# Design review: a minibinder against a Microbacterium winged helix-turn-helix protein

The target is a winged helix-turn-helix domain-containing protein from Microbacterium.

Target sequence: MPRKSPTPALSGAAATAHRAIQNEARLGILHFLLRAGTATRADIAAGTGLTVSTALVALRDLEQAGYLTTNVEGDRAGRRVEYSIDRQRVTADLFDFMGWLLG

Starting binder sequence: GKKKKKKFSKKEMKKYAKKFKKFLKKFKKKLEKKGGSDSSVMFSKDILKIFIYIFFDEFGIDEDLLEEAERLLDEDPDRFLEVMLELLSEMAKQ

Here is the predicted structure of the unmutated complex.
Amino acid sequence: MPRKSPTPALSGAAATAHRAIQNEARLGILHFLLRAGTATRADIAAGTGLTVSTALVALRDLEQAGYLTTNVEGDRAGRRVEYSIDRQRVTADLFDFMGWLLG
Amino acid sequence: GKKKKKKFSKKEMKKYAKKFKKFLKKFKKKLEKKGGSDSSVMFSKDILKIFIYIFFDEFGIDEDLLEEAERLLDEDPDRFLEVMLELLSEMAKQ
Repeated sequence: MPRKSPTPALSGAAATAHRAIQNEARLGILHFLLRAGTATRADIAAGTGLTVSTALVALRDLEQAGYLTTNVEGDRAGRRVEYSIDRQRVTADLFDFMGWLLG
Repeated sequence: GKKKKKKFSKKEMKKYAKKFKKFLKKFKKKLEKKGGSDSSVMFSKDILKIFIYIFFDEFGIDEDLLEEAERLLDEDPDRFLEVMLELLSEMAKQ
């Protein structure tokens, strides 16, 4: 007999959060930035122990998910880009994901 | 220094405190069923540390208490749950 009332499929904001945080690098960056407030990519790599290339990819993925903001809009060439966390977005999406994960 | 972060209204924080309390009770059940070495339990702990930071920072709770809560989650999760559930119940009353 099939199980009664299976866990709902991962979708929407919970799926976005899961994809954005499903590995140690992305969680490490979020944890670091929450404590640092704002930081450059180099600071993030140094603080998390990630390679520059790994940090770059993880930051892009987190930013595309809507979890990061920067001090630069538009062209970043020649600019000192600093990253910060969008706390409201991260908190809301992680609660949706945790509801799925622990449900 | 100065902290510029009115991230959540008091109404929002009460709502999230209730959700966090429910998640902690579910985490306790999973920990009891699967044990502390289960990969899902360990991943949940990493996410819980993010939530602990956000809540403690939003409510201005002392950094020493934040560090103790994170240590308890790793070293004495039953005590962690007892302390956190009581704290979140107080927040929900506000």

All structures here, and every verdict on whether a swap strengthens, weakens or maintains binding, are computed rather than measured.

1. Y53W leaves predicted affinity about where it is. In the binder's second helix, Tyr53 rests against target Leu34 and Arg35 and hydrogen-bonds to the Leu34 backbone. Tryptophan keeps the packing but has no hydroxyl, and that bond goes. Elsewhere, new hydrogen bonds reach target Arg87 and His31, while binder Ile47 leaves target Phe97. These changes may cancel out, and the starting design stays the running best.

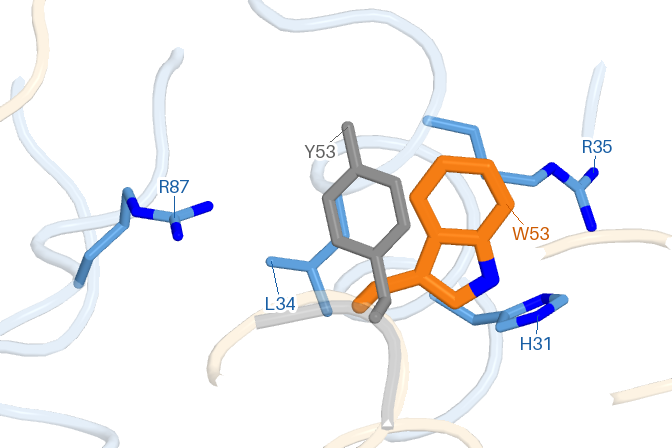
Y53W, with the old side chain in gray, the new one in orange, and target His31, Leu34, Arg35 and Arg87 in blue. In every panel, a dashed line is a polar contact in that particular model; the text goes by what most predictions agree on, which may be fewer bonds.

2. F20L/I54K gives a predicted loss. Binder Phe20, in the first helix, lies against target Phe95, and binder Ile54, in the second, meets target Leu34. The new design cannot be placed reliably on the target, so its contacts are unknown. Removing an aromatic ring or putting a charge beside a leucine could each weaken hydrophobic packing, but their effects are not separated.

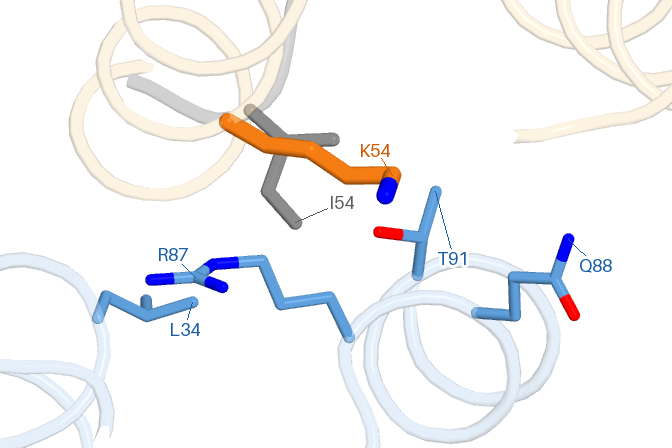
The I54K swap with target Leu34, Arg87, Gln88 and Thr91.

3. With F51Y/F55I, computed binding goes down. Both positions are in the binder's second helix, where Phe51 sits among target Leu94, Phe95 and Met98, and Phe55 also meets target Phe95. No trustworthy arrangement of the complex emerges after the swaps. Tyrosine may bring a hydroxyl into a nonpolar patch, and the branched isoleucine may fit less well than a flat ring; either could be responsible.

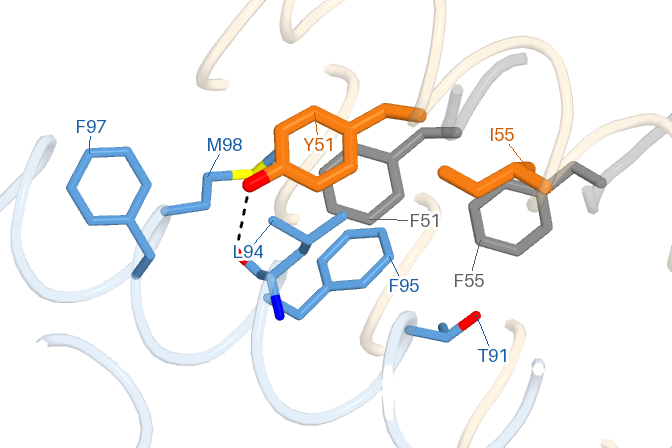
F51Y/F55I with target Thr91, Leu94, Phe95, Phe97 and Met98.

4. For F55D, predicted affinity is lower. The swap replaces the binder ring that leans on target Phe95 with a short, negatively charged side chain, and the binding geometry becomes uncertain. Aspartate is costly to remove from water and offers little surface to an aromatic neighbor, which suggests that this position needs a nonpolar side chain.

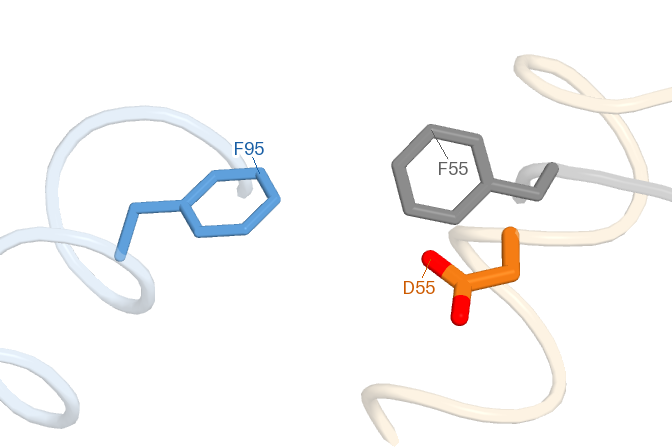
F55D beside target Phe95.

5. K28R/F43M brings a predicted gain and becomes the running best. Binder position 28, in the first helix, has no lasting target contact as either lysine or arginine. In the second helix, Phe43 touches target Ile21, Leu27 and Phe97; Met43 keeps Ile21 and Phe97, gives up Leu27 and reaches target His18 and Leu101. Binder Phe51 also picks up target Thr91, while binder Lys30 loses its hydrogen bond to the backbone of target Leu101. Flexible methionine may follow this surface better than a rigid ring, though neither swap is tested alone. Both carry forward.

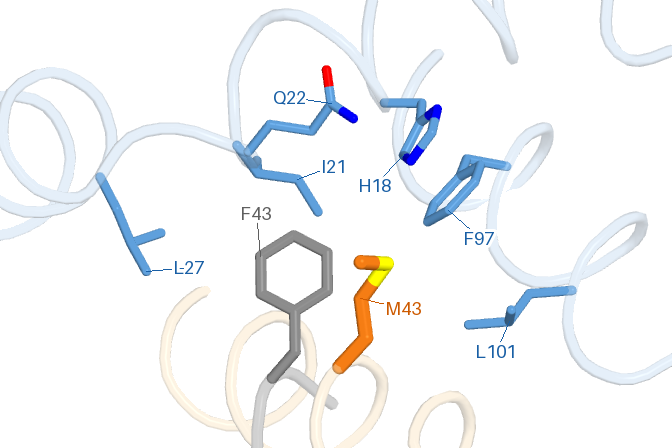
F43M among target His18, Ile21, Leu27, Phe97 and Leu101.

6. F51V/F55D produces a large predicted loss. In the running best, binder Phe51 nestles against target Thr91, Leu94, Phe95 and Met98, while binder Phe55 only grazes Phe95. The altered binder has no dependable placement. Aspartate at 55 is already unfavorable in design 4, and valine probably adds to the damage by being too small to fill the space of Phe51.

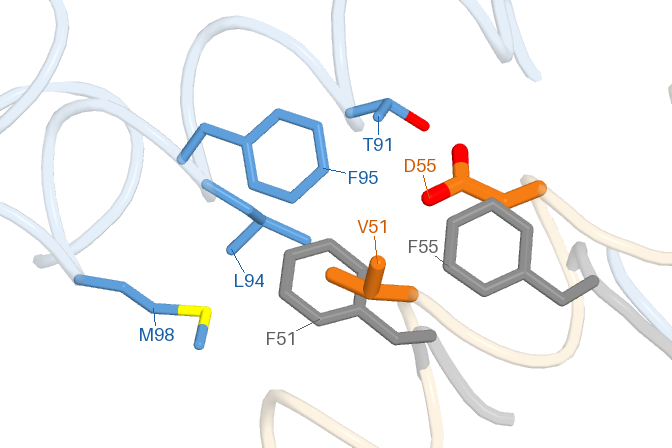
F51V/F55D with target Thr91, Leu94, Phe95 and Met98.

7. With D46R, computed binding goes up sharply. Asp46, in the binder's second helix, simply rests on target Leu27. Arginine keeps that contact, forms a salt bridge with target Glu24 and hydrogen-bonds to the backbone of target Ile21. Its length and positive charge appear to suit a spot where a nonpolar surface adjoins an acidic side chain and a backbone carbonyl. Farther off, binder Glu67 gains a salt bridge with target Arg35. Arg46 joins the running best.

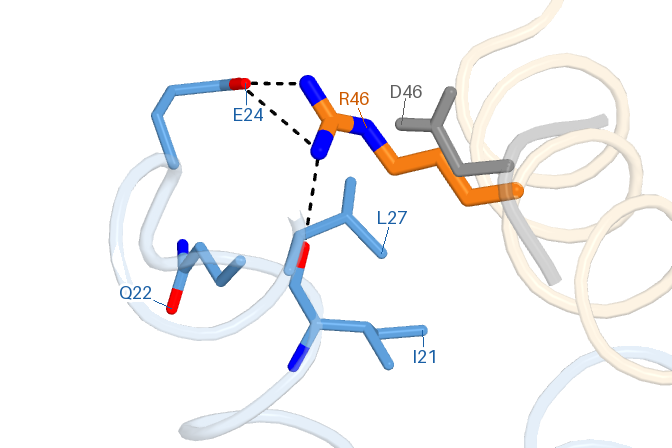
D46R with target Ile21, Gln22, Glu24 and Leu27.

8. E12V makes no real difference to predicted affinity and is not kept. Glu12, in the binder's first helix, hydrogen-bonds to target Gln88, whereas valine makes no consistent contact. A hydrogen bond appears between binder Glu70 and target His31. Either it compensates, or the bond to Gln88 is worth little, as is common where water competes for polar groups.

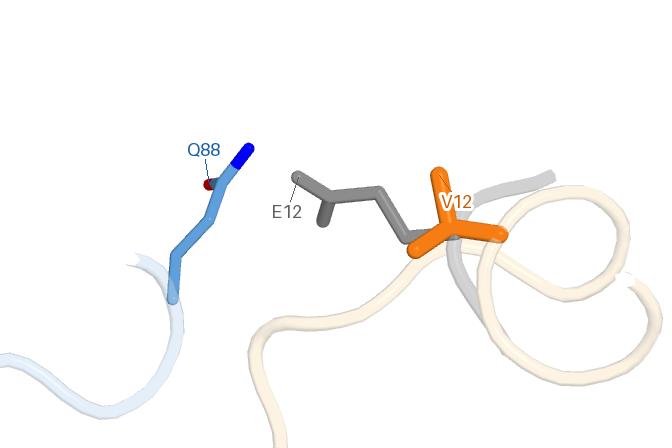
E12V near target Gln88.

9. After K5H, computed binding holds steady. Lys5, in the binder's opening loop, sits close to target Arg87, which is also positive. The largely neutral histidine settles against that arginine, and binder Phe23 trades target Phe95 and Gly99 for Leu102. Easing the apparent repulsion brings no clear benefit, perhaps because a mobile lysine pays little for it. The running best keeps Lys5.

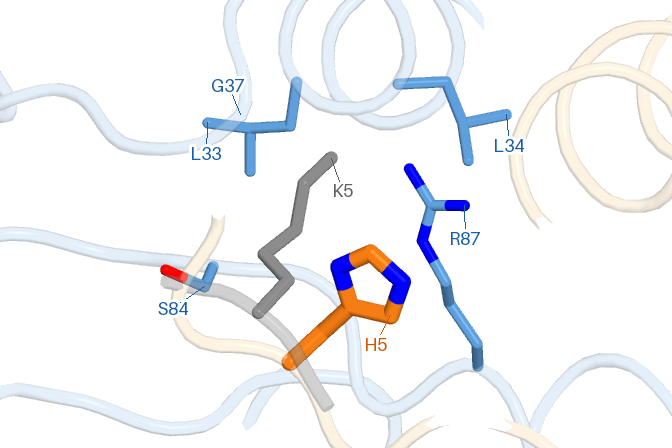
K5H with target Leu33, Leu34, Gly37, Ser84 and Arg87.

10. For S40A/Y53H, predicted affinity is higher, and both swaps enter the running best. These second-helix positions keep their partners: Ala40 meets target Leu101 as serine does, and His53 takes over from tyrosine against target Leu34 and Arg35. Binder Phe55 gains contact with target Thr91, and binder Glu70 recovers a salt bridge with Arg35. Alanine favors a helix and suits a leucine neighbor, while the smaller histidine may give Arg35 room to pair. Neither can be credited alone.

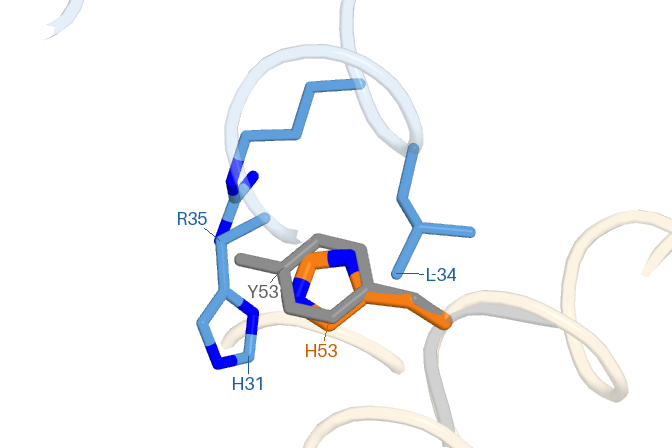
Y53H with target His31, Leu34 and Arg35.

11. K5F/F23V sends computed binding far down. In the binder's loop, Phe5 replaces a like-charge encounter with packing against target Leu34, Gly37 and Arg87. In its first helix, Phe23 contacts target Met98, and Val23 touches both Met98 and Phe95. Binder Lys3 also reaches target Arg35, while binder Phe55 loses target Thr91. The contacts do not explain so large a drop, though valine's smaller volume is a possible cause.

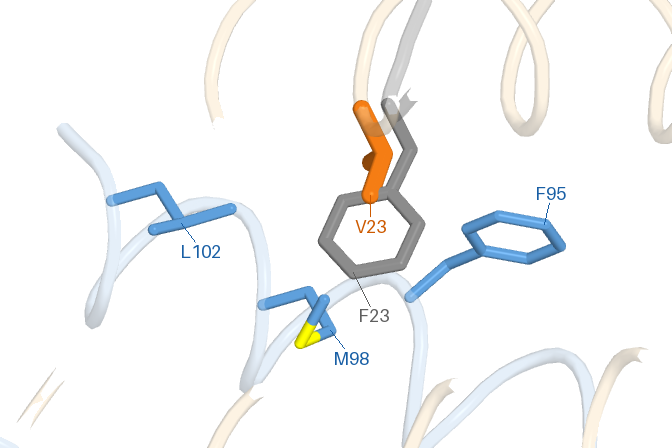
F23V with target Phe95, Met98 and Leu102.

12. R79K yields neither a predicted gain nor a loss. Position 79 lies in the binder's fourth helix, and neither side chain engages the target steadily. A backbone hydrogen bond appears between binder Lys7 and target Gln88 without evident benefit. The result fits a swap that conserves charge away from the interface, and the running best stands.

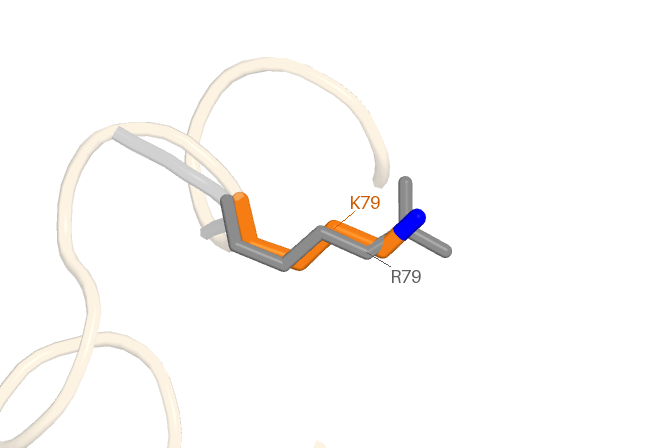
R79K, with no target residue near enough to be drawn.

13. With K19Q/S44A, predicted affinity is much lower. Gln19, in the binder's first helix, lies along target Phe95 just as Lys19 does. Ser44, in the second, brushes target Leu101 and Leu102, and alanine brushes only Leu101. Such small differences do not account for the result. The lysine's charge or the serine's hydroxyl may matter in some less direct way, but this design cannot say which.

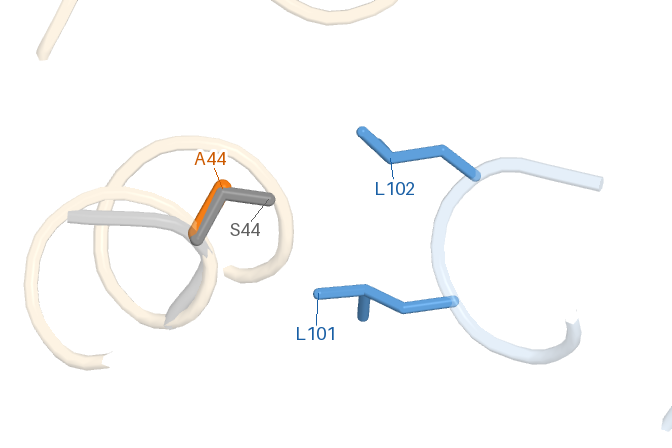
S44A beside target Leu101 and Leu102.

14. Y16S/E63D leaves computed binding essentially level and is not carried forward. Tyr16, in the binder's first helix, covers target Thr91 and Phe95, which serine hardly reaches. In the third helix, shortening Glu63 to aspartate removes a faint contact with target Arg35. Binder Glu67 also loses its salt bridge to Arg35, while binder Lys7 gains a backbone hydrogen bond with target Gln88. The tyrosine ring seems dispensable, at least in this pairing.

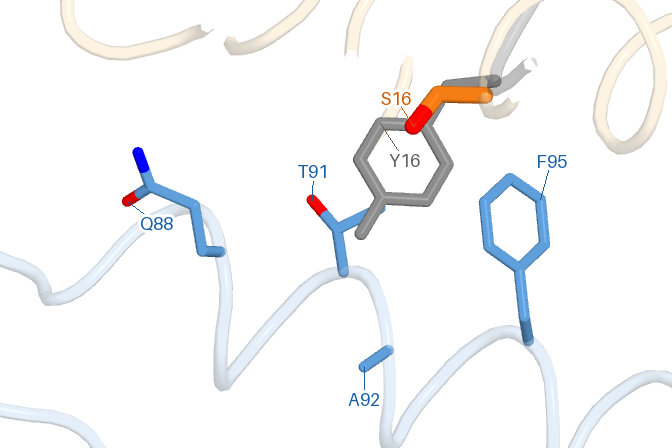
Y16S with target Gln88, Thr91, Ala92 and Phe95.

15. F23V on its own causes a large predicted loss. Binder Val23 again touches target Phe95 and Met98, where phenylalanine meets only Met98, and binder Arg46 loses its hydrogen bond to the backbone of target Ile21. This swap is thus enough to account for design 11, although that bond is not lost there. A likelier shared cause is that valine, smaller and less suited to a helix, supports the local packing poorly.

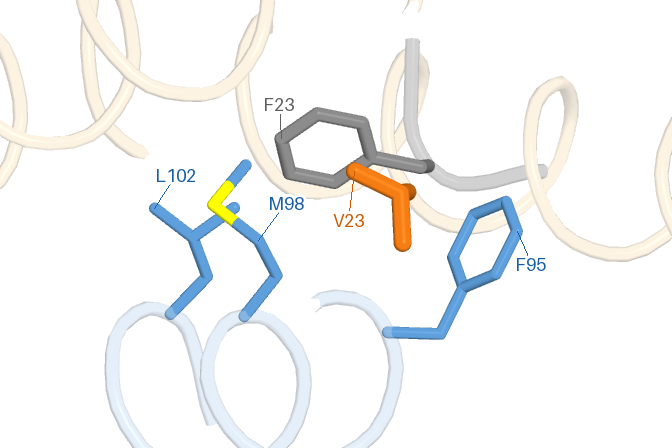
F23V alongside target Phe95, Met98 and Leu102.

16. For E12V/F23V, predicted affinity is far lower. Binder Val12 gives up the glutamate's marginal contact with target Gln88, and binder Val23 adds target Phe95 to the existing Met98 contact. Binder Phe8 and Phe55 both lose target Thr91, and the bond from binder Arg46 to target Ile21 disappears. Since E12V is neutral in design 8 and F23V is damaging alone, position 23 is the probable cause.

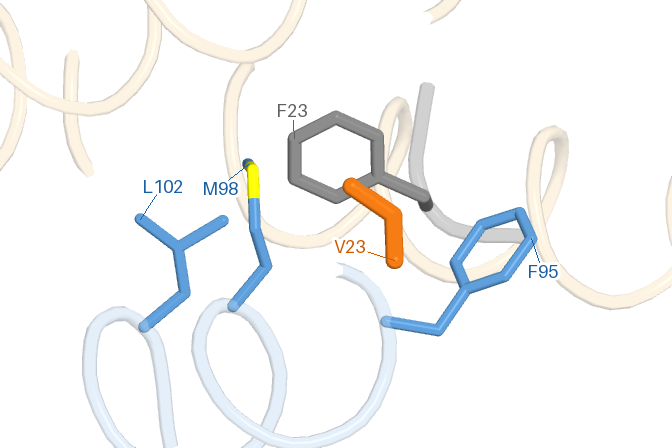
The F23V swap facing target Phe95, Met98 and Leu102.

The overall best is design 10, which carries K28R/S40A/F43M/D46R/Y53H. Its predicted affinity is far higher than that of the starting design, and its interface is modelled with confidence.

Final binder sequence: GKKKKKKFSKKEMKKYAKKFKKFLKKFRKKLEKKGGSDSAVMMSKRILKIFIHIFFDEFGIDEDLLEEAERLLDEDPDRFLEVMLELLSEMAKQ

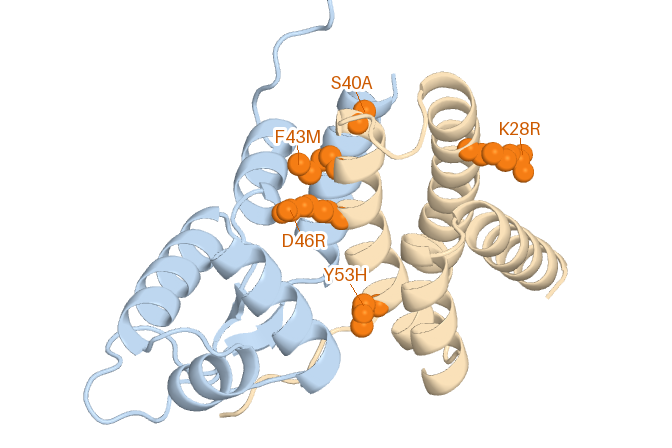
The whole final complex, with the target in pale blue, the binder in pale orange and the side chains that differ from the start as orange spheres.

The predictions favor a hydrophobic center with complementary charges around it. Binder Phe20, Phe23, Ile47, Phe51 and Phe55 cover the target helix bearing Leu94, Phe95, Phe97 and Met98, while binder Ile50 and Ile54 meet target Leu34. Single swaps support phenylalanine over valine at 23 and over aspartate at 55; the case for large nonpolar side chains at 20, 51 and 54 rests on paired swaps. A flexible Met43, a small Ala40 and a compact aromatic His53 are also favored in the binder, each as part of a pair.

Among the polar positions, the clearest predicted gain comes from arginine at binder position 46, which reaches target Glu24 and the Ile21 backbone. The best design also sets binder Asp57 and Glu58 against target Arg87, and binder Glu67 and Glu70 against target Arg35, though none of these acids is varied.

The predictions disfavor shrinking the binder's central phenylalanines, putting charge into its hydrophobic face, and combining K19Q with S44A. They tolerate some change at binder positions 5, 12, 16, 63 and 79, but show no gain from it.